# Substitution analysis of a nanobody designed against a Helcococcus protein

The target was a histidine kinase/HSP90-like ATPase domain-containing protein from Helcococcus.

Target sequence: MDNIKIDLPSNPQYLQMLRLSTASIANKVGFDIDKVEDVKVVVSEIFTYLLPDNDRILVNFDLSEKGLSICFVRNKIEKEEGLNDANFEIKKQILLYLSDDLQLEDEKITVIINKE

Starting nanobody (VHH) sequence, numbered sequentially along the chain: QVQLVESGGGLVQAGGSLRLSCAASGFTGRIVAAAWYRQAPGKEREWVAAITKSGDRPRYADSVKGRFTISRDNAKNTVYLQMNSLKPEDTAVYYCNVVVGLDDGETEQYWGQGTQVTVSA

A model of the two together, with the target as the first chain:
């Protein structure tokens, strides 16, 4: 299926461009307007989470008939700094509510959102 | 100022039902998700249920699945938790959590003050 890569400097000024691109991609996949907004929230939360610790963020969108897989490539971490932060735990839980799968790895974060 | 007001708690016998409400006001963004958490004495706060703006997949902790139902009324900015077949282990302070999306794409989270639910044997 289609793969779309967006490689951005890790700078908040690019968040709106990423959100607009995400909305266009989610609409092409066939998500309704409320689901498109959910996908935009997911992308925004992950991008902003990654801003402090990265120079660049590569966002890979894999489009399929089942839905959307979004992978954020990041600098490798040894220990997640937000692990002891109650706000990070709530943020992570919100990502899980909005997606069908969330995979947190040392060098990437992957979220899967199905059309169902 | 943002306000979350929980209500509907109380004392109920095992097997009974309660309906919790969380009314949200005073925010300028949009609600993207809401959840209920609970905290029993001496224990950590635990997640109970969540619902998104789209509403297409309410989620539940395994311990309450089939007994509790989360819902929302967008016109009233209110989130509900219908709790049926209550058990003594459901005794806790129940907290509403609301996630608001801001214009710049960031989110903010708000918590209510909590409402006590006590289930007697």
């Amino acid at each position: 299926m289609d793969n779309i890569k967006i490689d951005l400097p890790s700078n908040p000024q690019y968040l709106q461009m990423l959100r607009l691109s995400t909305a266009s991609i989610a609409n092409k996949v066939g998500f309704d307007i409320d689901k498109v907004e959910d996908v935009k929230v997911v992308v925004s939360e992950i991008f902003t989470y990654l801003l402090p610790d990265n120079d660049r963020i590569l966002v890979n969108f894999d489009l399929s008939e089942k839905g959307l897989s979004i992978c954020f490539v990041r600098n490798k971490i040894e220990k997640e700094e937000g692990l002891n932060d109650a706000n990070f735990e709530i943020k992570k839980q919100i990502l899980l509510y909005l997606s069908d799968d969330l995979q947190l790895e040392d060098e990437k974060i992957t979220v899967i959102i199905n059309k169902e | 100022q943002v306000q979350l007001v929980e209500s509907g708690g109380g004392l109920v016998q095992a097997g009974g039902s309660l309906r919790l409400s969380c009314a949200a006001s005073g925010f300028t963004g949009r609600i993207v998700a809401a959840a209920w958490y609970r905290q029993a004495p001496g224990k950590e706060r635990e997640w109970v249920a969540a619902i998104t703006k789209s509403g297409d997949r309410p989620r539940y902790a395994d311990s309450v699945k089939g007994r509790f139902t989360i819902s929302r009324d967008n016109a009233k900015n209110t989130v509900y938790l219908q709790m049926n077949s209550l058990k003594p282990e459901d005794t806790a302070v129940y907290y509403c959590n609301v996630v608001v999306g801001l214009d710049d794409g960031e989110t903010e989270q708000y918590w209510g003050q909590g409402t006590q639910v006590t289930v007697s044997a």

All structures and effects on binding described here were predicted by computation, and none was measured.

## 1. G101D

The first variant replaced G101, in the binder's CDR3, with aspartate. The starting design, which served as the reference, had no reliable pose from which to read the glycine's contacts. The G101D substitution was predicted to enhance affinity for the target. D101 formed a salt bridge with target R19 and rested against V41, gains that probably outweighed its proximity to the target's acidic E37. This variant became the reference.

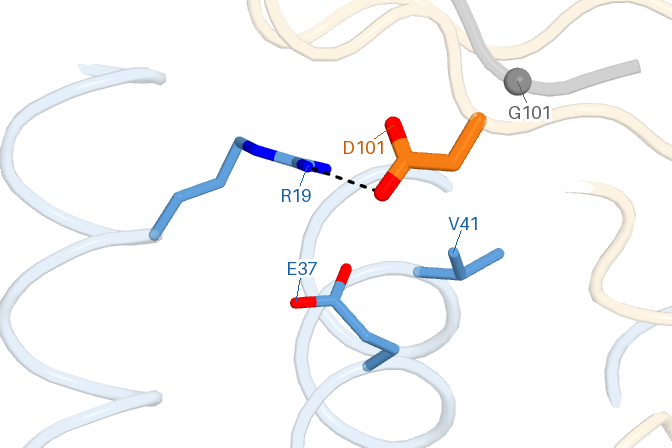
G101D with target R19, E37 and V41, showing the old side chain in gray, the new one in orange and target residues in blue. Each close-up shows one of several predicted models, with close polar atoms joined by dashes; only those that persist from model to model count as bonds in the text.

## 2. R57N

Asparagine replaced R57 in CDR2, which had paired with target D100 while lying near the like charge of K35. Next to the reference, the R57N variant was predicted to bind worse. N57 only grazed D100, and binder W47 lost its packing against target Q93. A short, neutral amide presumably could not make up for the salt bridge, and arginine was retained.

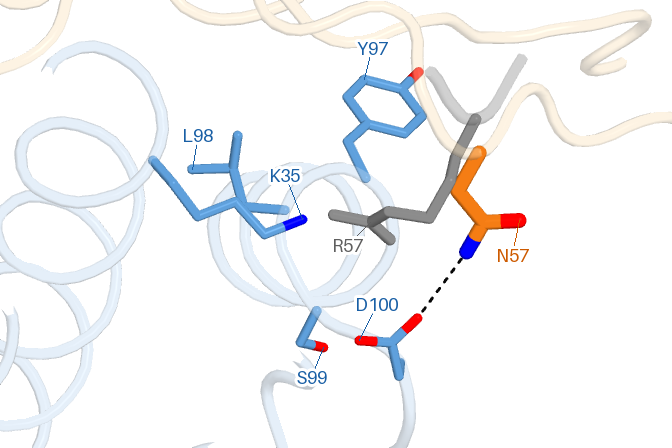
R57N with target K35, Y97, L98, S99 and D100.

## 3. V32A/R57Q

Two changes were made to the binder: V32A/R57Q. V32 in CDR1 had lain against target V41, and R57 had bridged to target D100. The computed outcome for binding was a decline. No dependable pose emerged, so lost hydrophobic packing and lost charge were both possible causes. Neither substitution was kept.

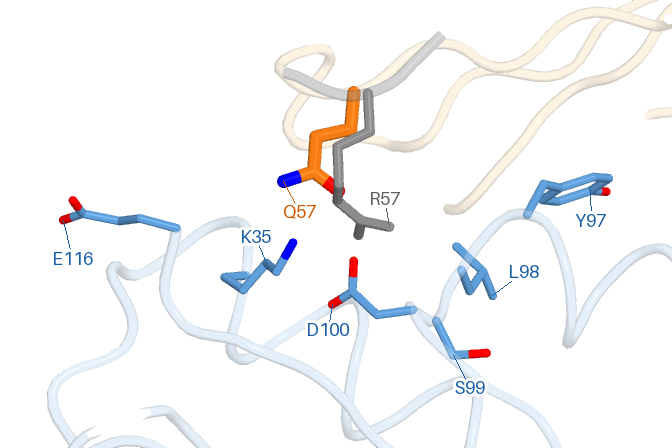
R57Q with target K35, Y97, L98, S99, D100 and E116.

## 4. T107K

Lysine replaced T107, a CDR3 residue hydrogen-bonded to target E45. The predicted effect of T107K on binding was strongly unfavorable. The variant could not be placed reliably and was set aside. Although lysine might seem a natural partner for glutamate, its long side chain may not have fitted where the compact threonine sat.

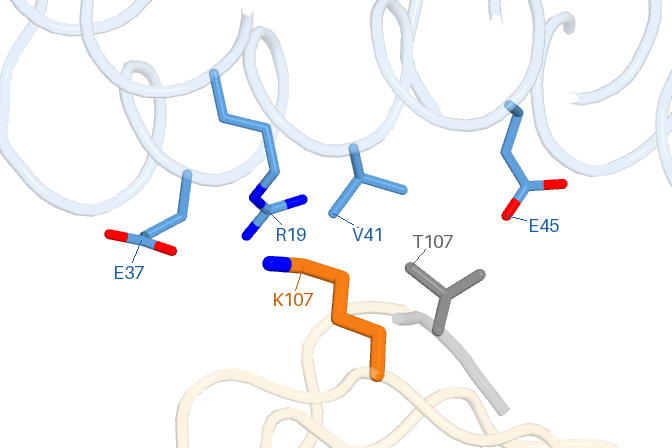
T107K, overlaid on the reference pose, with target R19, E37, V41 and E45.

## 5. S54D

Aspartate replaced S54 in CDR2, which had lightly brushed target D34, K35 and D38. The S54D substitution was predicted to reduce affinity sharply. No convincing complex was obtained, but repulsion between the added carboxylate and the two target aspartates was a plausible cause. Serine was retained.

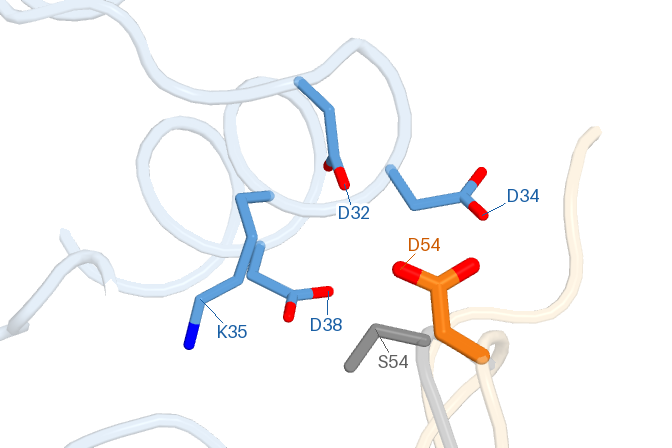
S54D, overlaid on the reference pose, with target D32, D34, K35 and D38.

## 6. R57G/T107I

This pair altered binder R57, the salt-bridge partner of target D100, and binder T107, the hydrogen-bond partner of target E45. Compared with the reference, the R57G/T107I variant was expected to bind worse.

G57 made no lasting contact, whereas I107 packed against target V41 and E45. Binder D56 gained a salt bridge to target K35, and binder W47 lost its packing with target Q93. The new contacts apparently did not repay the lost ones, although the cost could not be divided between the substitutions. Both were discarded.

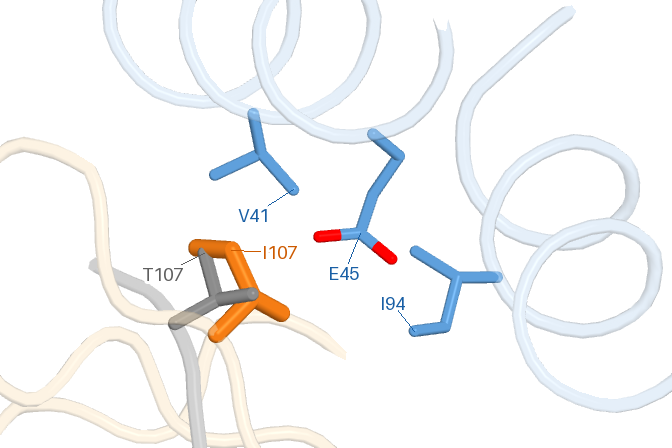
T107I with target V41, E45 and I94.

## 7. R30H/V99I

The binder was changed in CDR1 and CDR3 by R30H/V99I. R30 had leaned on target E37, and V99 on target I94. The modelled result was a decline in binding. With no trustworthy pose, the contacts could neither explain the loss nor assign it to one substitution. The reference was unchanged.

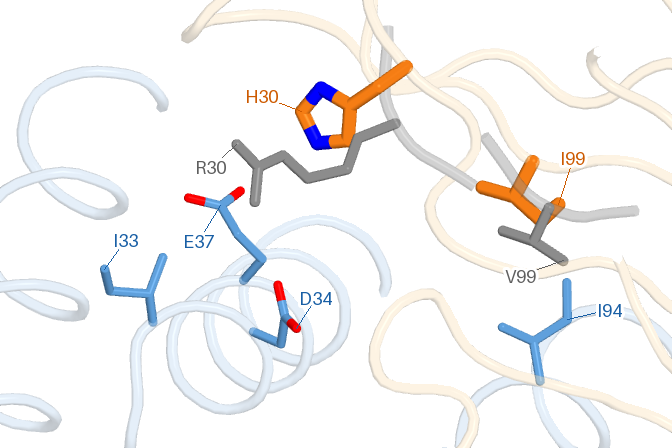
R30H/V99I with target I33, D34, E37 and I94.

## 8. R59Y/G105S

Tyrosine replaced R59 in CDR2, and serine replaced G105 in CDR3. R59 had packed against target Y97, hydrogen-bonded to the S99 backbone and formed a salt bridge with D100. G105 had only skimmed target L15, Q16, R19 and S44.

The computed effect of R59Y/G105S on binding was strongly unfavorable. The pose became uncertain, and the pair was not kept. Losing the arginine's charge and hydrogen bonding could have been responsible, as could losing the glycine's flexibility.

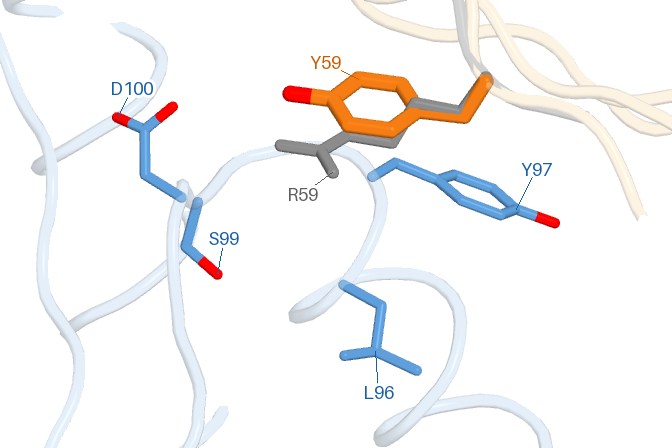
R59Y, overlaid on the reference pose, with target L96, Y97, S99 and D100.

## 9. G105S

Serine was next introduced alone at binder G105, on the fringe of target L15, Q16, R19 and S44. The G105S substitution enhanced predicted affinity and was carried forward.

S105 made only glancing contact with target L15 and S44, but binder V32 gained packing against target L98. The benefit may therefore have been indirect, with serine restricting the loop and adjusting how the binder sat. This result also pointed to R59Y as the likely liability in the preceding pair.

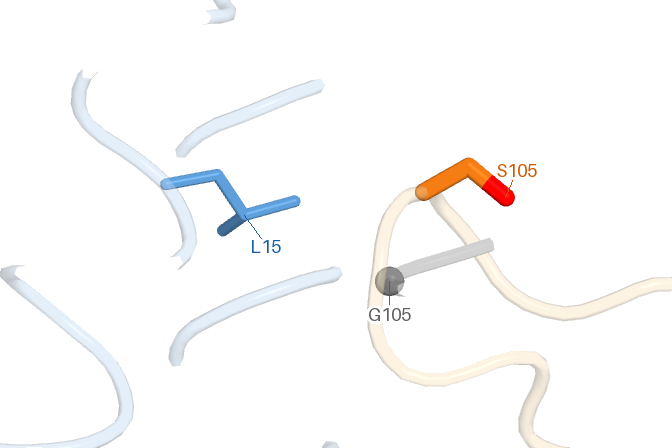
G105S with target L15, the earlier binder overlaid on the variant's pose.

## 10. R57K/E106P

Lysine replaced R57, and proline replaced E106 in CDR3. In the current reference, R57 lay near target K35 without bridging to D100. E106 formed a salt bridge with target K91, touched T48 and sat close to the like-charged E45. Relative to the reference, the R57K/E106P variant was predicted to bind worse.

K57 paired with target D100 while remaining near K35, and P106 kept only the T48 contact. Binder S54 also lost its packing against target D34. Removing the K91 salt bridge or constraining the loop with proline may have outweighed the lysine's new interaction. The pair was not adopted.

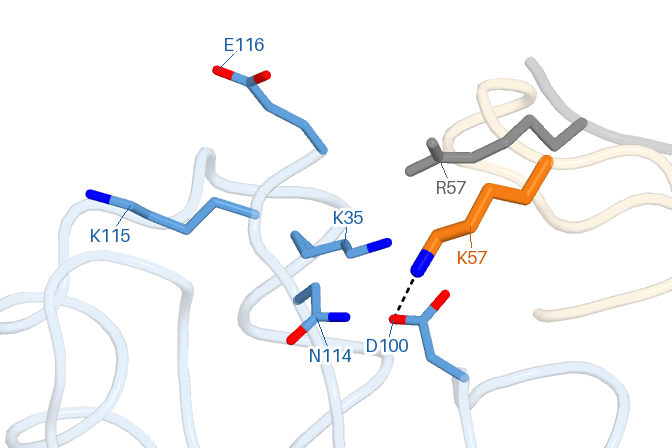
R57K with target K35, D100, N114, K115 and E116.

## 11. R57K/D103G

A different pair of changes was made to the binder: R57K/D103G. R57 had been near target K35, and D103 in CDR3 had held target R19 through a salt bridge and a backbone hydrogen bond. The predicted outcome for binding was an improvement.

K57 stayed near K35. G103 gave up the salt bridge but made backbone hydrogen bonds to target Q16 and R19, while binder R30 gained a salt bridge with target D38. Glycine may have let the loop settle against the helix, although its contribution was not isolated. Both substitutions entered the reference.

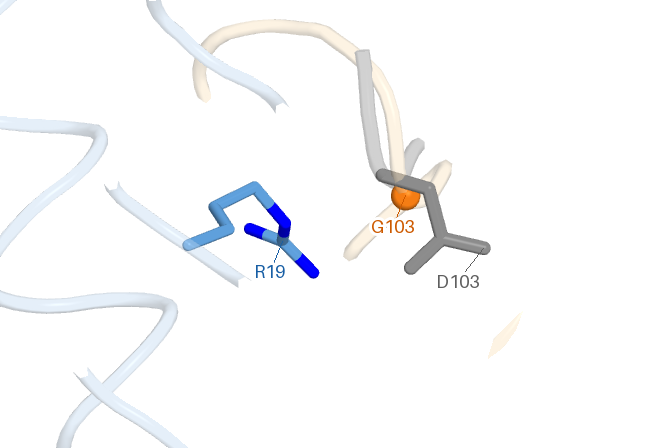
D103G with target R19.

## 12. R30Y/A33L

In CDR1, tyrosine replaced R30 and leucine replaced A33. R30 had formed salt bridges with target D34 and D38, hydrogen-bonded to the D34 backbone and lain along E37, while A33 had touched target Y97. The modelled effect of R30Y/A33L on binding was strongly unfavorable. No well-defined pose remained. Loss of charge at the acidic patch, crowding of Y97 by leucine, or both could have been responsible, and the reference stood.

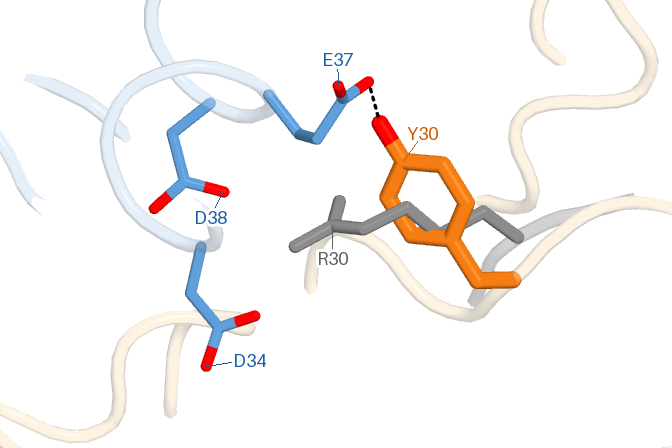
R30Y with target D34, E37 and D38.

## 13. A34M/V99I

Methionine replaced binder A34, a CDR1 residue with no persistent target contact, and isoleucine replaced binder V99, which adjoined target I94. Together, the A34M/V99I substitutions were predicted to enhance affinity, and both were carried forward.

I99 reached target Y97 as well as I94, whereas M34 still made no lasting contact. Binder W47 gained a hydrogen bond to target Y97, and binder R59 one to the target L96 backbone. In exchange, W47 lost its packing with target Q93, and binder S54 lost its packing with target D34 and its hydrogen bond to D38. A closer fit around Y97 was a plausible explanation, although methionine could have contributed from within the binder.

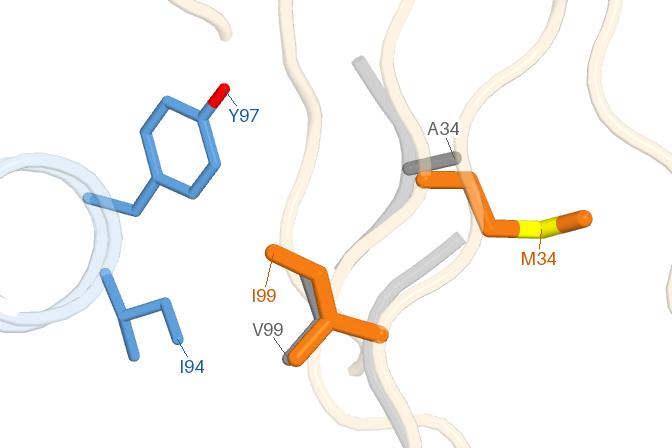
A34M/V99I with target I94 and Y97.

## 14. R30N/E106Y

This variant neutralized two binder residues: R30, paired with target D34 and D38, and E106, paired with target K91. Next to the reference, the R30N/E106Y variant was predicted to bind far worse.

Neither new residue held a stable contact. Target Y97 lost its hydrogen bonds with binder Y37 and W47 and its packing with T52. Binder A35, W47 and D104 gained contacts with target Y97, Q93 and R19, respectively, apparently without compensating. Removing the salt bridges probably let the binder shift, and the pair was discarded.

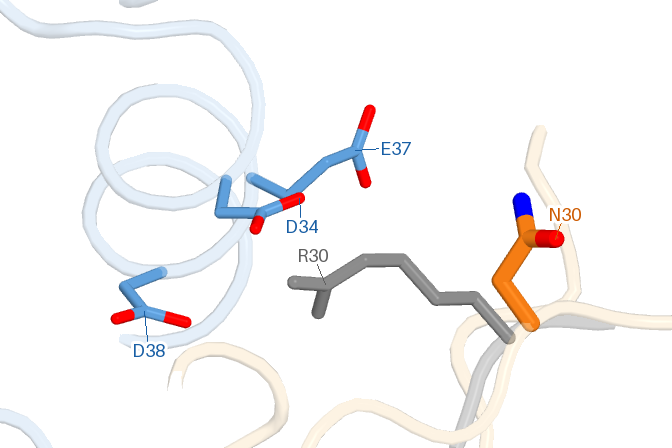
R30N with target D34, E37 and D38.

## 15. T107N

A single change was made to the binder: T107N. The threonine had packed against target E45 and hydrogen-bonded to it through both backbone and side chain. The computed outcome for binding was a steep decline.

N107 touched target V41 and E45 and still hydrogen-bonded to E45, but the backbone bond disappeared. Hydrogen bonds from binder R30, W47 and G103 to target D34, Y97 and Q16, respectively, were also lost, despite added packing at target Q93 and I94. Threonine's compact, branched shape may have helped seat the whole interface, and it was retained.

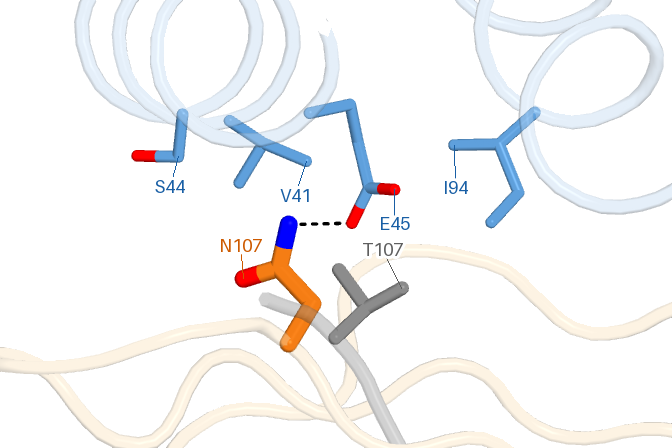
T107N with target V41, S44, E45 and I94.

## 16. Q109N

Asparagine replaced Q109 in CDR3, which had rested on target I90. The predicted effect of Q109N on binding was essentially null. The shorter amide only brushed target I90 and I94, suggesting that the glutamine's packing contributed little. The reference kept Q109.

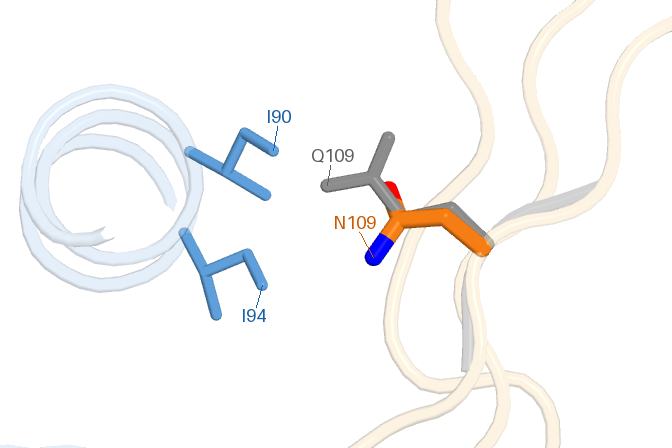
Q109N with target I90 and I94.

## 17. R30W/E106Y

Aromatic residues replaced binder R30 and E106, which had formed salt bridges with target D34 and D38 and with target K91, respectively. The R30W/E106Y substitutions were predicted to reduce affinity greatly.

W30 found no consistent contact, although Y106 packed against target L15 and T48. Binder Y37, W47 and T52 lost the same interactions with target Y97 as in R30N/E106Y, while binder A35, W47 and D104 gained packing with target Y97, Q93 and Q16, respectively. Aromatic bulk apparently could not replace charge pairing, though the two positions were not tested separately. Neither substitution was kept.

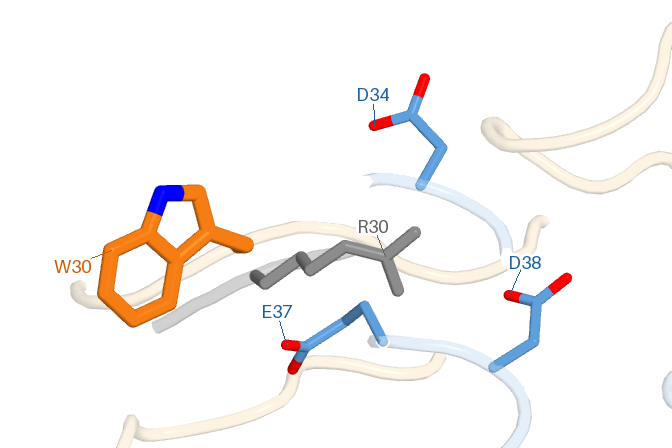
R30W with target D34, E37 and D38.

## The final design and the target's preferences

The best design was variant 13, which carried A34M/R57K/V99I/G101D/D103G/G105S. It was predicted to bind far better than the starting nanobody, and its interface was modelled with confidence.

Final sequence: QVQLVESGGGLVQAGGSLRLSCAASGFTGRIVAMAWYRQAPGKEREWVAAITKSGDKPRYADSVKGRFTISRDNAKNTVYLQMNSLKPEDTAVYYCNVIVDLGDSETEQYWGQGTQVTVSA

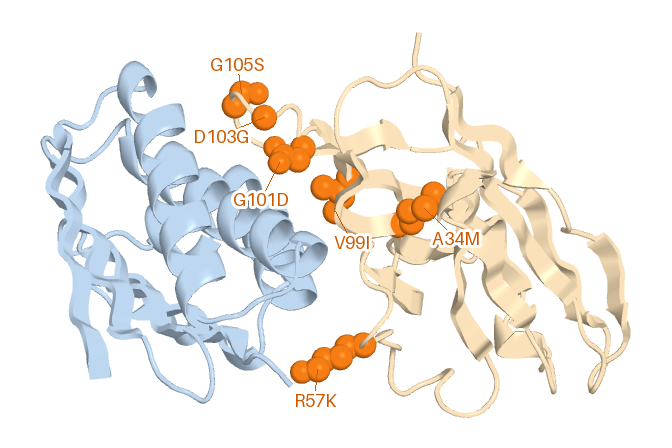
The final complex, with the target in pale blue, the binder in pale orange and side chains that differ from the start as orange spheres.

The predictions favored a binder that enclosed target Y97. Binder A33, W47, A50, T52, R59 and I99 packed around it, and framework residues Y37 and W47 supplied hydrogen bonds. Branched hydrophobic side chains covered the adjoining surface, with binder V32 on target V41 and L98, and binder I99 on target I94.

Around this core, the predictions favored complementary charges on the binder: R30 for target D34 and D38, D101 for target R19, E106 for target K91, and a basic residue at position 57, where lysine paired with target D100 in the final model. Binder R59 hydrogen-bonded to the target backbone at L96, Y97 and S99. The support for R30, R59 and E106 came from contacts and paired substitutions and was therefore less direct. In CDR3, the preferred residues also included serine at 105, threonine at 107 against target E45 and, less certainly, glycine at 103.

The predictions argued against an acidic residue at binder position 54, a neutral one at 57, lysine or asparagine at 107, and combinations that traded the charges at 30, 59 or 106 for neutral or aromatic side chains.